# Designing a minibinder for a Paenibacillus serine hydrolase

The target is a serine hydrolase from Paenibacillus.

Target sequence: MNYFNDLDDSKKGITIKHLLTMSSGLHYPGNEAMIPSKNWTKFVLEQPVEFEPGIQMKYSCGSSHILSAILQKATHMNTAEFAKKHLFAPLGINDFHWYQDTQGTAVGGFGLRMKIEDMLKFGVLYAQNGEWNSKQIIPAEWIARSIHNIPTLESQYGYQWWIMKSNKEECAENKTFYAMGMGGGRGQYIFVNQDRGLVAVFTTIISDDSLLPLQWFNNYILKE

Starting binder: MTLEEAAKKLLEEMKKELQSIRSSRDPDDRVDMEVYVYDLKTGKEYVFRTRNGRKGLRKEFLER

Here is the predicted structure of the unmutated complex.
């Protein structure tokens, strides 16, 4: 994967942390623009830089796709196969489907499907600081780093996790974090609060881009 | 309030949302919402299901 060798100088400062925190500065014109392209990774990398890497958060499915391509290059394995061996198998996740782009790269920004019971395992894994069945699957330090916002970005996003903020933002120390995927009139959410020891997964039908599942979790599952 | 009591209230909110969606859809369409909750302190899993279809709205609460 030599796309990175041909990047102009403004893009060479983009790091994996920038991609994880959605702060790469690359323009993303949306999935409707990327999907018809013949090479999704190239399409994303060729977009103009909107802002300096690391100074602002702007959500991009394209950034997640670049991460998939990077992992594939670095490991010489398709990202889905890598995840199956090192993450899904240890968690007992055997029934999943992961969409591929036109180049066969596992789609990093969407298209991973699995049973709701298996989605719950990801939340539990993070709530247990990366431990599963007495084995350390993800280093605890990485978990801790991943679930806090980056202060200089003024965003509520860590390493691929949204950080819930209350009206009394200091009270819970932003200890609730969540992942969400929406499309086709459906939404999937994983909520984790480590202090309360609670993990929730929602699969919903929502008439628009409603944040009702966030409200439902906060008002009914967390409870004071 | 217990998690079970909170679950009952959440199921009513989910029911309201499903009824709003169904009133704007073909009544033969089946629509589901599910919530799985895991309590690390007790090791218990709770399942909340709300289904709306041809035979009407159904609600389930299961402790596992």
């Amino acid at each position: 994967m030599n796309y990175f060798n041909d990047l102009d100088d403004s893009k060479k400062g983009i790091t994996i942390k920038h991609l994880l925190t959605m702060s790469s500065g690359l323009h993303y014109p949306g999935n409707e623009a990327m999907i018809p392209s013949k090479n999704w990774t190239k399409f994303v990398l060729e977009q103009p830089v909107e802002f300096e890497p690391g100074i602002q958060m702007k959500y991009s499915c394209g950034s997640s796709h670049i991460l998939s391509a990077i992992l594939q290059k670095a490991t010489h394995m398709n990202t889905a196969e890598f995840a199956k061996k090192h993450l899904f198998a240890p968690l007992g996740i055997n029934d999943f489907h992961w969409y591929q782009d036109t180049q066969g790269t596992a789609v990093g920004g969407f298209g991973l499907r699995m049973k709701i019971e298996d989605m719950l395992k990801f939340g539990v894994l993070y709530a247990q600081n990366g431990e599963w069945n007495s084995k350390q699957i993800i280093p605890a330090e990485w978990i801790a780093r991943s679930i806090h916002n980056i202060p200089t970005l003024e965003s509520q996003y860590g390493y691929q996790w949204w950080i819930m903020k209350s009206n009394k933002e200091e009270c819970a120390e932003n200890k609730t974090f969540y992942a969400m995927g929406m499309g086709g009139g459906r939404g999937q959410y994983i909520f984790v609060n480590q202090d309360r020891g609670l993990v929730a997964v929602f699969t919903t039908i929502i008439s628009d881009d409603s944040l009702l599942p966030l409200q439902w979790f906060n008002n009914y599952i967390l409870k004071e | 309030m217990t998690l079970e009591e909170a679950a009952k209230k959440l199921l009513e909110e989910m029911k309201k949302e499903l009824q709003s969606i169904r009133s704007s859809r073909d009544p033969d369409d089946r629509v589901d919402m599910e919530v799985y909750v895991y309590d690390l302190k007790t090791g218990k899993e709770y399942v909340f299901r709300t289904r709306n279809g041809r035979k009407g709205l159904r609600k389930e609460f299961l402790e596992r």

Every structure here is computed, and every gain, loss or tie is an estimate rather than a measurement.

## The binder's helix, strands and adjoining loop

Problem: The first step is E13->Q/E45->Y. On the binder's helix, E13 rests against the target's Y220, while E45, on its second strand, touches the target's L120. What does removing both charges do?

Solution: Predicted binding is about the same, so the starting design remains the running best. Q13 still meets Y220, and Y45 finds no lasting partner. Neither charge appears essential.

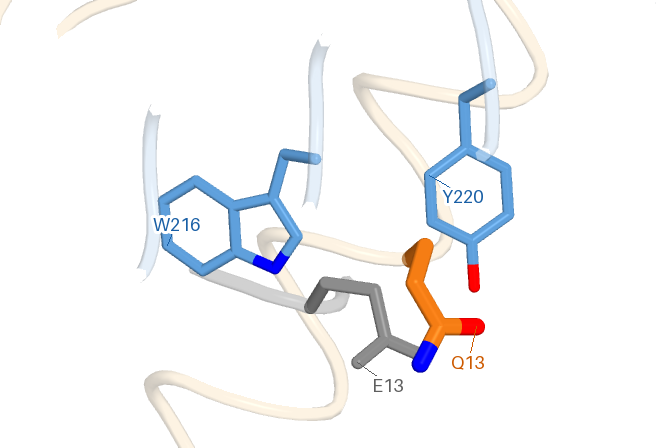
E13->Q beside the target's W216 and Y220, with the old side chain gray, the new one orange and target residues blue. Throughout, dashed lines are the polar contacts of just the one model drawn; the description keeps to bonds found in a majority of the models.

Problem: Binder E34, on the first strand, shares a backbone hydrogen bond with target T203, and binder E45 touches target L120. How does E34->Q/E45->R fare?

Solution: The pair is computed to be neutral and is dropped. The binder shifts, Q34 keeps the bond and touches target I116, and R45 leaves L120. Backbone pairing probably survives because it does not use the side chain.

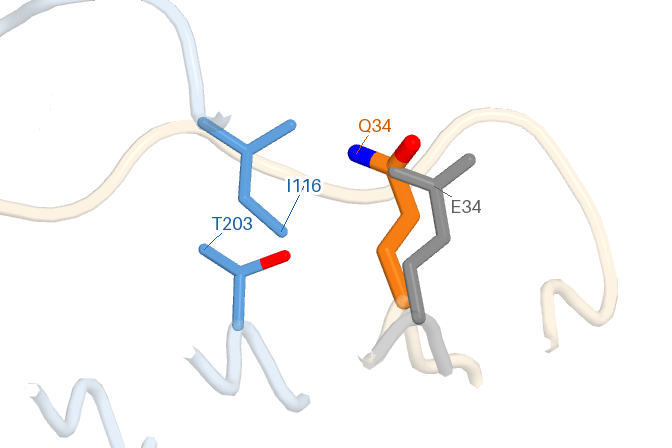
E34->Q with the target's I116 and T203.

Problem: The binder's loop residue L40 lies against target A127, Q128 and G197, bonding to G197 backbone to backbone. What follows from L40->I?

Solution: The modelled interaction holds level, and leucine stays. Isoleucine, branched closer to the backbone, loses A127 and Q128 but retains G197, suggesting that those lost contacts add little.

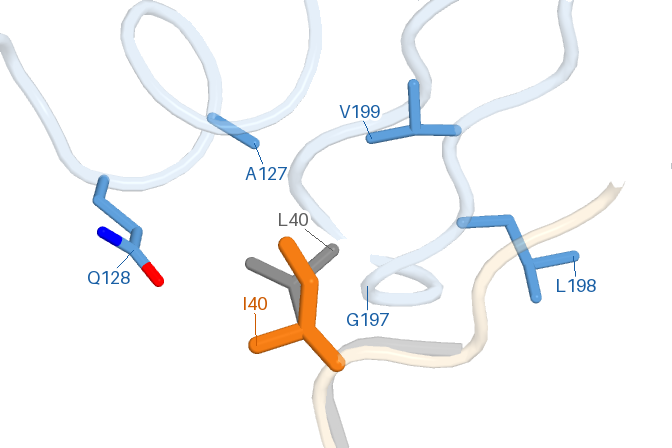
L40->I among the target's A127, Q128 and G197.

## Around the target's W216 and the I205 to D209 loop

Problem: E17, on the binder's helix, touches the target's L212 and W216. What happens when E17->D shortens it by one carbon?

Solution: This change is predicted to boost binding and joins the running best. D17 gives up L212 but stays against W216 and hydrogen bonds to it. The shorter side chain may hold its carboxylate more steadily near the tryptophan's ring NH.

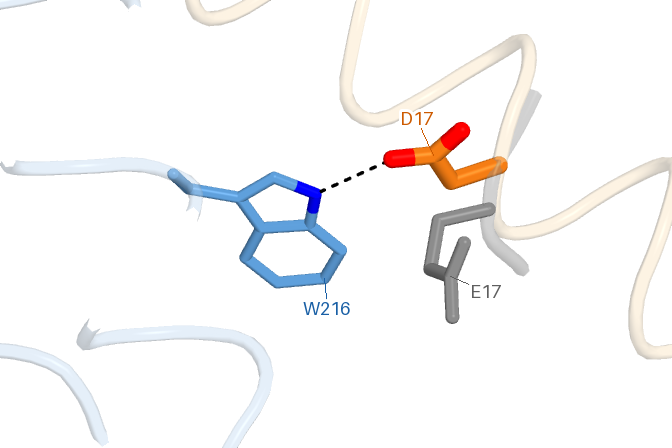
E17->D at the target's W216, with the old binder superimposed on the new pose.

Problem: In a binder loop, R25 forms a salt bridge with target D209. Does R25->K matter?

Solution: The computed effect is negligible, so arginine remains. K25 pairs with target D208 instead. With adjacent acids on offer, either positive side chain seems able to find a partner.

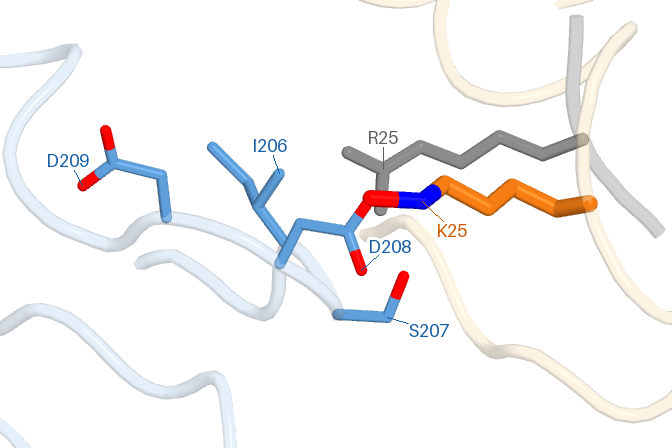
R25->K near the target's D208 and D209.

Problem: The next step, D32->E/M33->L, alters the binder's first strand. D32 touches target I205 and pairs with its backbone, while M33 lies against target T204 and W216. How does the design respond?

Solution: It is expected to be a stronger binder, and both changes are carried forward. E32 and L33 keep the same partners, and binder I21 now reaches target I206. Leucine, less flexible than methionine, may fit more snugly, but neither change can be credited alone.

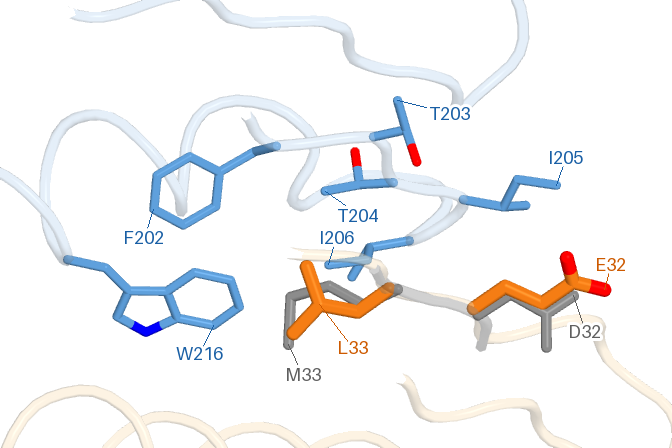
D32->E/M33->L with the target's T204, I205 and W216.

## The target's aromatic surface and neighboring strand

Problem: Binder E13 touches target Y220, while R49, on the binder's second strand, has no consistent partner. What comes of E13->L/R49->Q?

Solution: The modelled interaction gets weaker, and the pair is discarded. L13 touches target W216 as well as Y220, Q49 remains unengaged, and binder I21 loses target I206. These contacts do not clearly explain the decline.

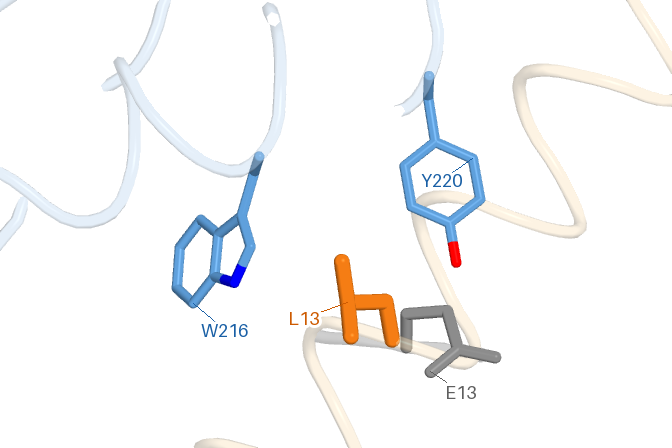
E13->L next to the target's W216 and Y220.

Problem: On the binder's helix, A7 just grazes target I221 and M14 rests on target W216. What is the effect of A7->S/M14->F?

Solution: This step is computed to be strongly unfavorable and is not kept. S7 makes no stable contact. F14 still meets W216, but binder L18 loses that tryptophan, and binder I21 and R25 lose target I206 and D209. The rigid ring may displace the helix, though serine, a poorer helix former than alanine, could contribute.

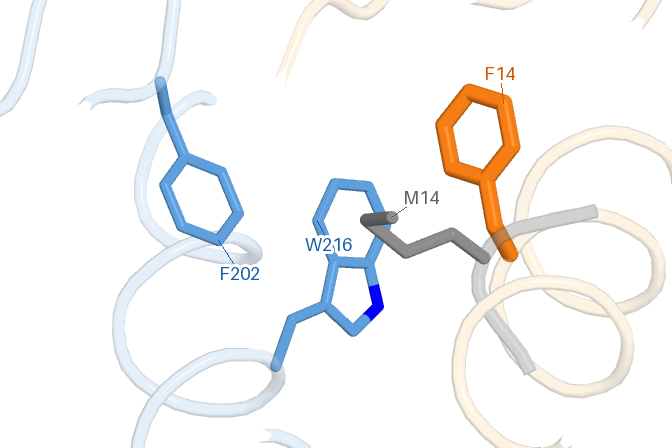
M14->F with the target's F202 and W216.

Problem: Binder D17 hydrogen bonds to target W216, and binder E34 touches target I116 while pairing with T203. How does the more hydrophobic D17->M/E34->L compare?

Solution: A much weaker binder is expected, so the running best stands. L34 preserves its position's contacts, while M17 touches target L212 and W216 without the hydrogen bond. Binder L18, I21 and R25 also lose contacts. The missing bond is a plausible cause, although this step does not isolate it.

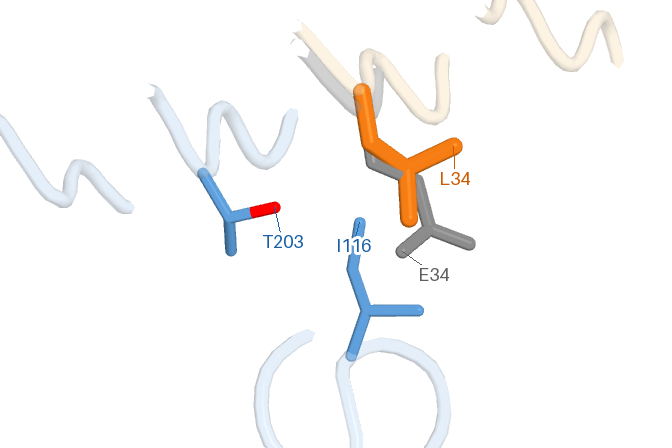
E34->L beside the target's I116 and T203.

Problem: L10, on the binder's helix, sits among the target's W216, Y220 and I221. What does L10->Q do?

Solution: It is predicted to diminish binding sharply, and leucine is retained. Of those partners, Q10 keeps only Y220. A polar amide is probably a poor match for this hydrophobic cluster.

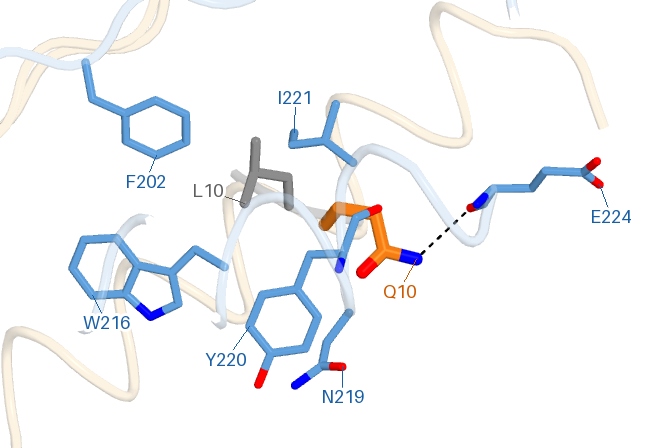
L10->Q among the target's W216, Y220 and I221.

Problem: From the binder's first strand, L33 contacts target T204 and W216. How does L33->N, similar in size but polar, fare?

Solution: The modelled interaction gets far weaker, so L33 stays. N33 touches T204 and hydrogen bonds to the backbone of target I205, but leaves W216. Binder D17 loses its bond to that tryptophan, and binder L18 loses contact with it. Methionine and leucine both cover W216, which appears to matter more than the added bond.

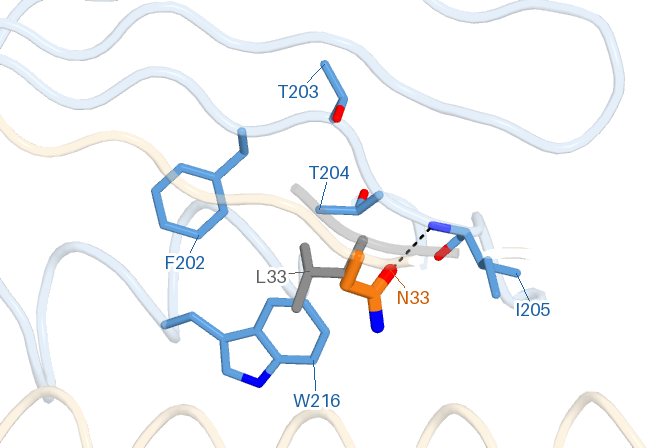
L33->N with the target's T204, I205 and W216.

## The interface rim and the target's Y220 to E224 stretch

Problem: The binder's M1 touches target E224. Its loop residue R30 leans on target I205, close to the similarly charged target R186. What results from M1->P/R30->P?

Solution: Predicted binding hardly moves, and neither proline is adopted. P1 still touches E224, and P30 still touches I205. The positive charge near R186 is gone, so any repulsion may be mild, or its relief offset by a cost of the prolines.

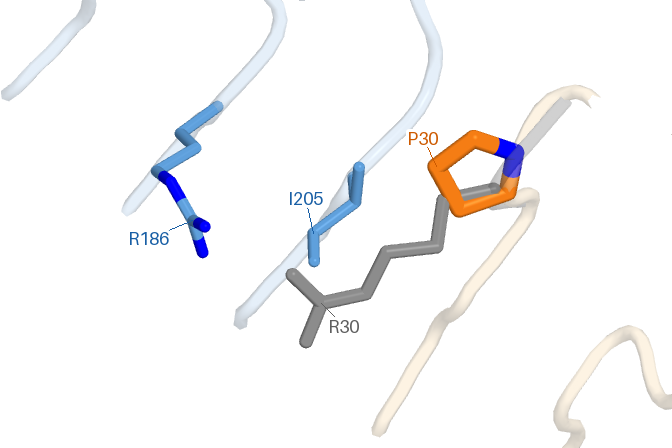
R30->P near the target's R186 and I205.

Problem: Binder E13 lies against target Y220, and the binder's loop residue V31 only brushes target I205. Where does E13->D/V31->T lead?

Solution: The pair is computed to be highly unfavorable and is set aside. D13 adds a hydrogen bond to Y220, and T31 skims target I205 and I206. Meanwhile, binder R25 loses its salt bridge and binder R30 leaves I205. A disturbed loop might outweigh the new bond, but either change could be responsible.

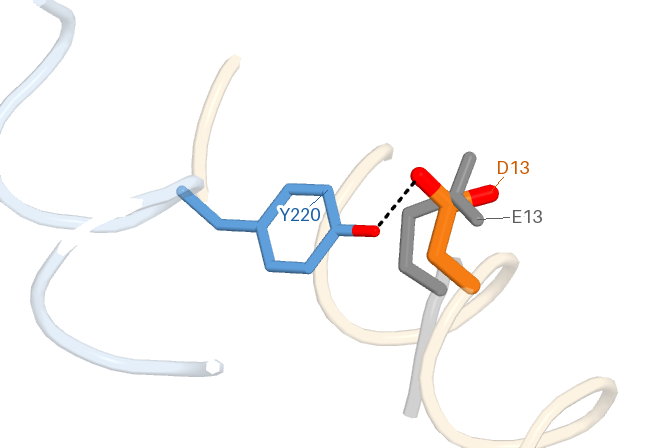
E13->D at the target's Y220.

Problem: Binder L10 contacts target W216, Y220 and I221. What happens when L10->Y places an aromatic ring there?

Solution: The design is expected to be a far weaker binder, leaving the running best unchanged. Like glutamine, tyrosine retains only Y220. Together, these steps suggest that the site needs a compact hydrophobic side chain.

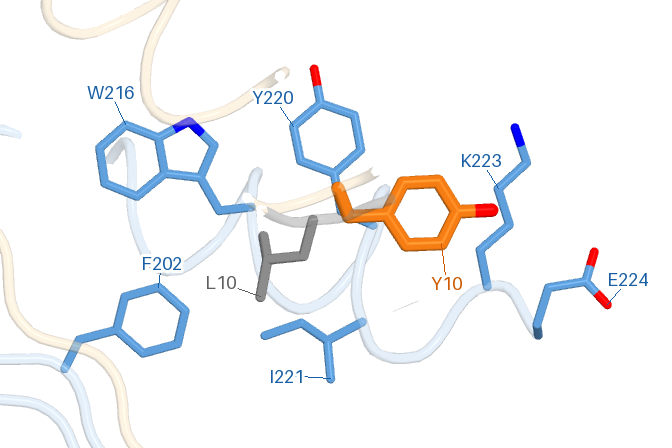
L10->Y with the target's W216, Y220 and I221.

Problem: A6, early in the binder's helix, makes only glancing contact with target R196, Y220 and I221. What does A6->K bring?

Solution: The modelled interaction gets stronger, and K6 enters the running best. It lies against I221, hydrogen bonds to that residue's backbone and forms a salt bridge with target E224. Binder L3 also reaches I221. These gains likely outweigh placing a positive charge near R196.

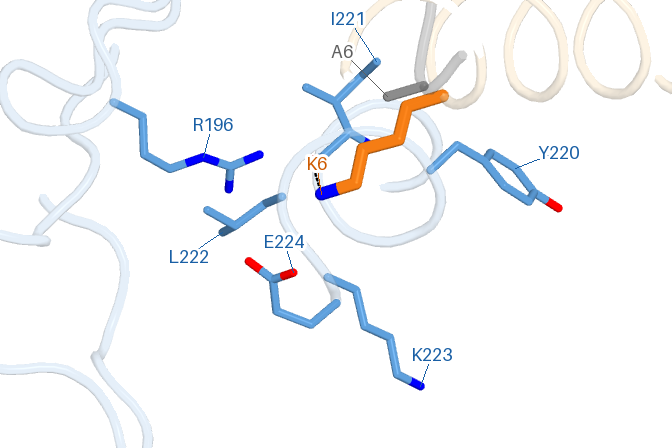
A6->K among the target's R196, I221 and E224.

## The whole interface

The overall best design carries A6->K/E17->D/D32->E/M33->L and is predicted to bind far more strongly than the start.

Final binder: MTLEEKAKKLLEEMKKDLQSIRSSRDPDDRVELEVYVYDLKTGKEYVFRTRNGRKGLRKEFLER

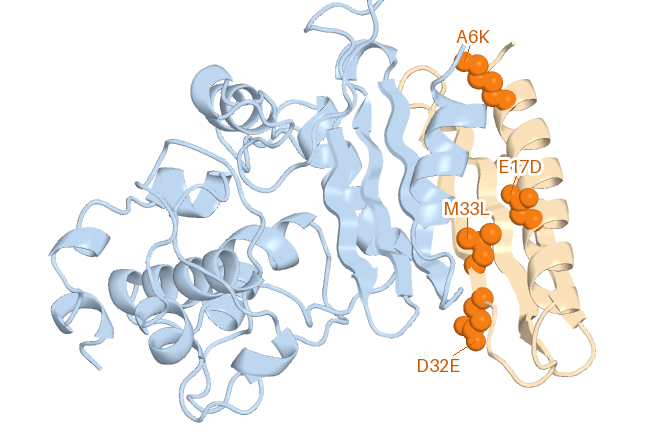
The final complex, with the target pale blue, the binder pale orange and side chains that differ from the start as orange spheres.

The predictions favor a binder that pairs its backbone with the target's G197 to I205 stretch, here through binder E32, E34, Y36, Y38 and L40, while covering the target's W216, Y220 and I221. That surface is best served by compact hydrophobic side chains at binder positions 10 and 33, with leucine at both and methionine retained at 14. Around this core, the models prefer a short hydrogen bond acceptor, aspartate, at 17 and a lysine at 6 that reaches target E224. Either arginine or lysine at 25 suits the target's acidic loop.

The predictions disfavor polar or bulky aromatic side chains at binder position 10 and polar ones at 33. Phenylalanine at 14, methionine at 17, and leucine or aspartate at 13 also warrant caution, though each appears only alongside another change. In these models, a new hydrogen bond is worth having when the surrounding hydrophobic contacts largely survive.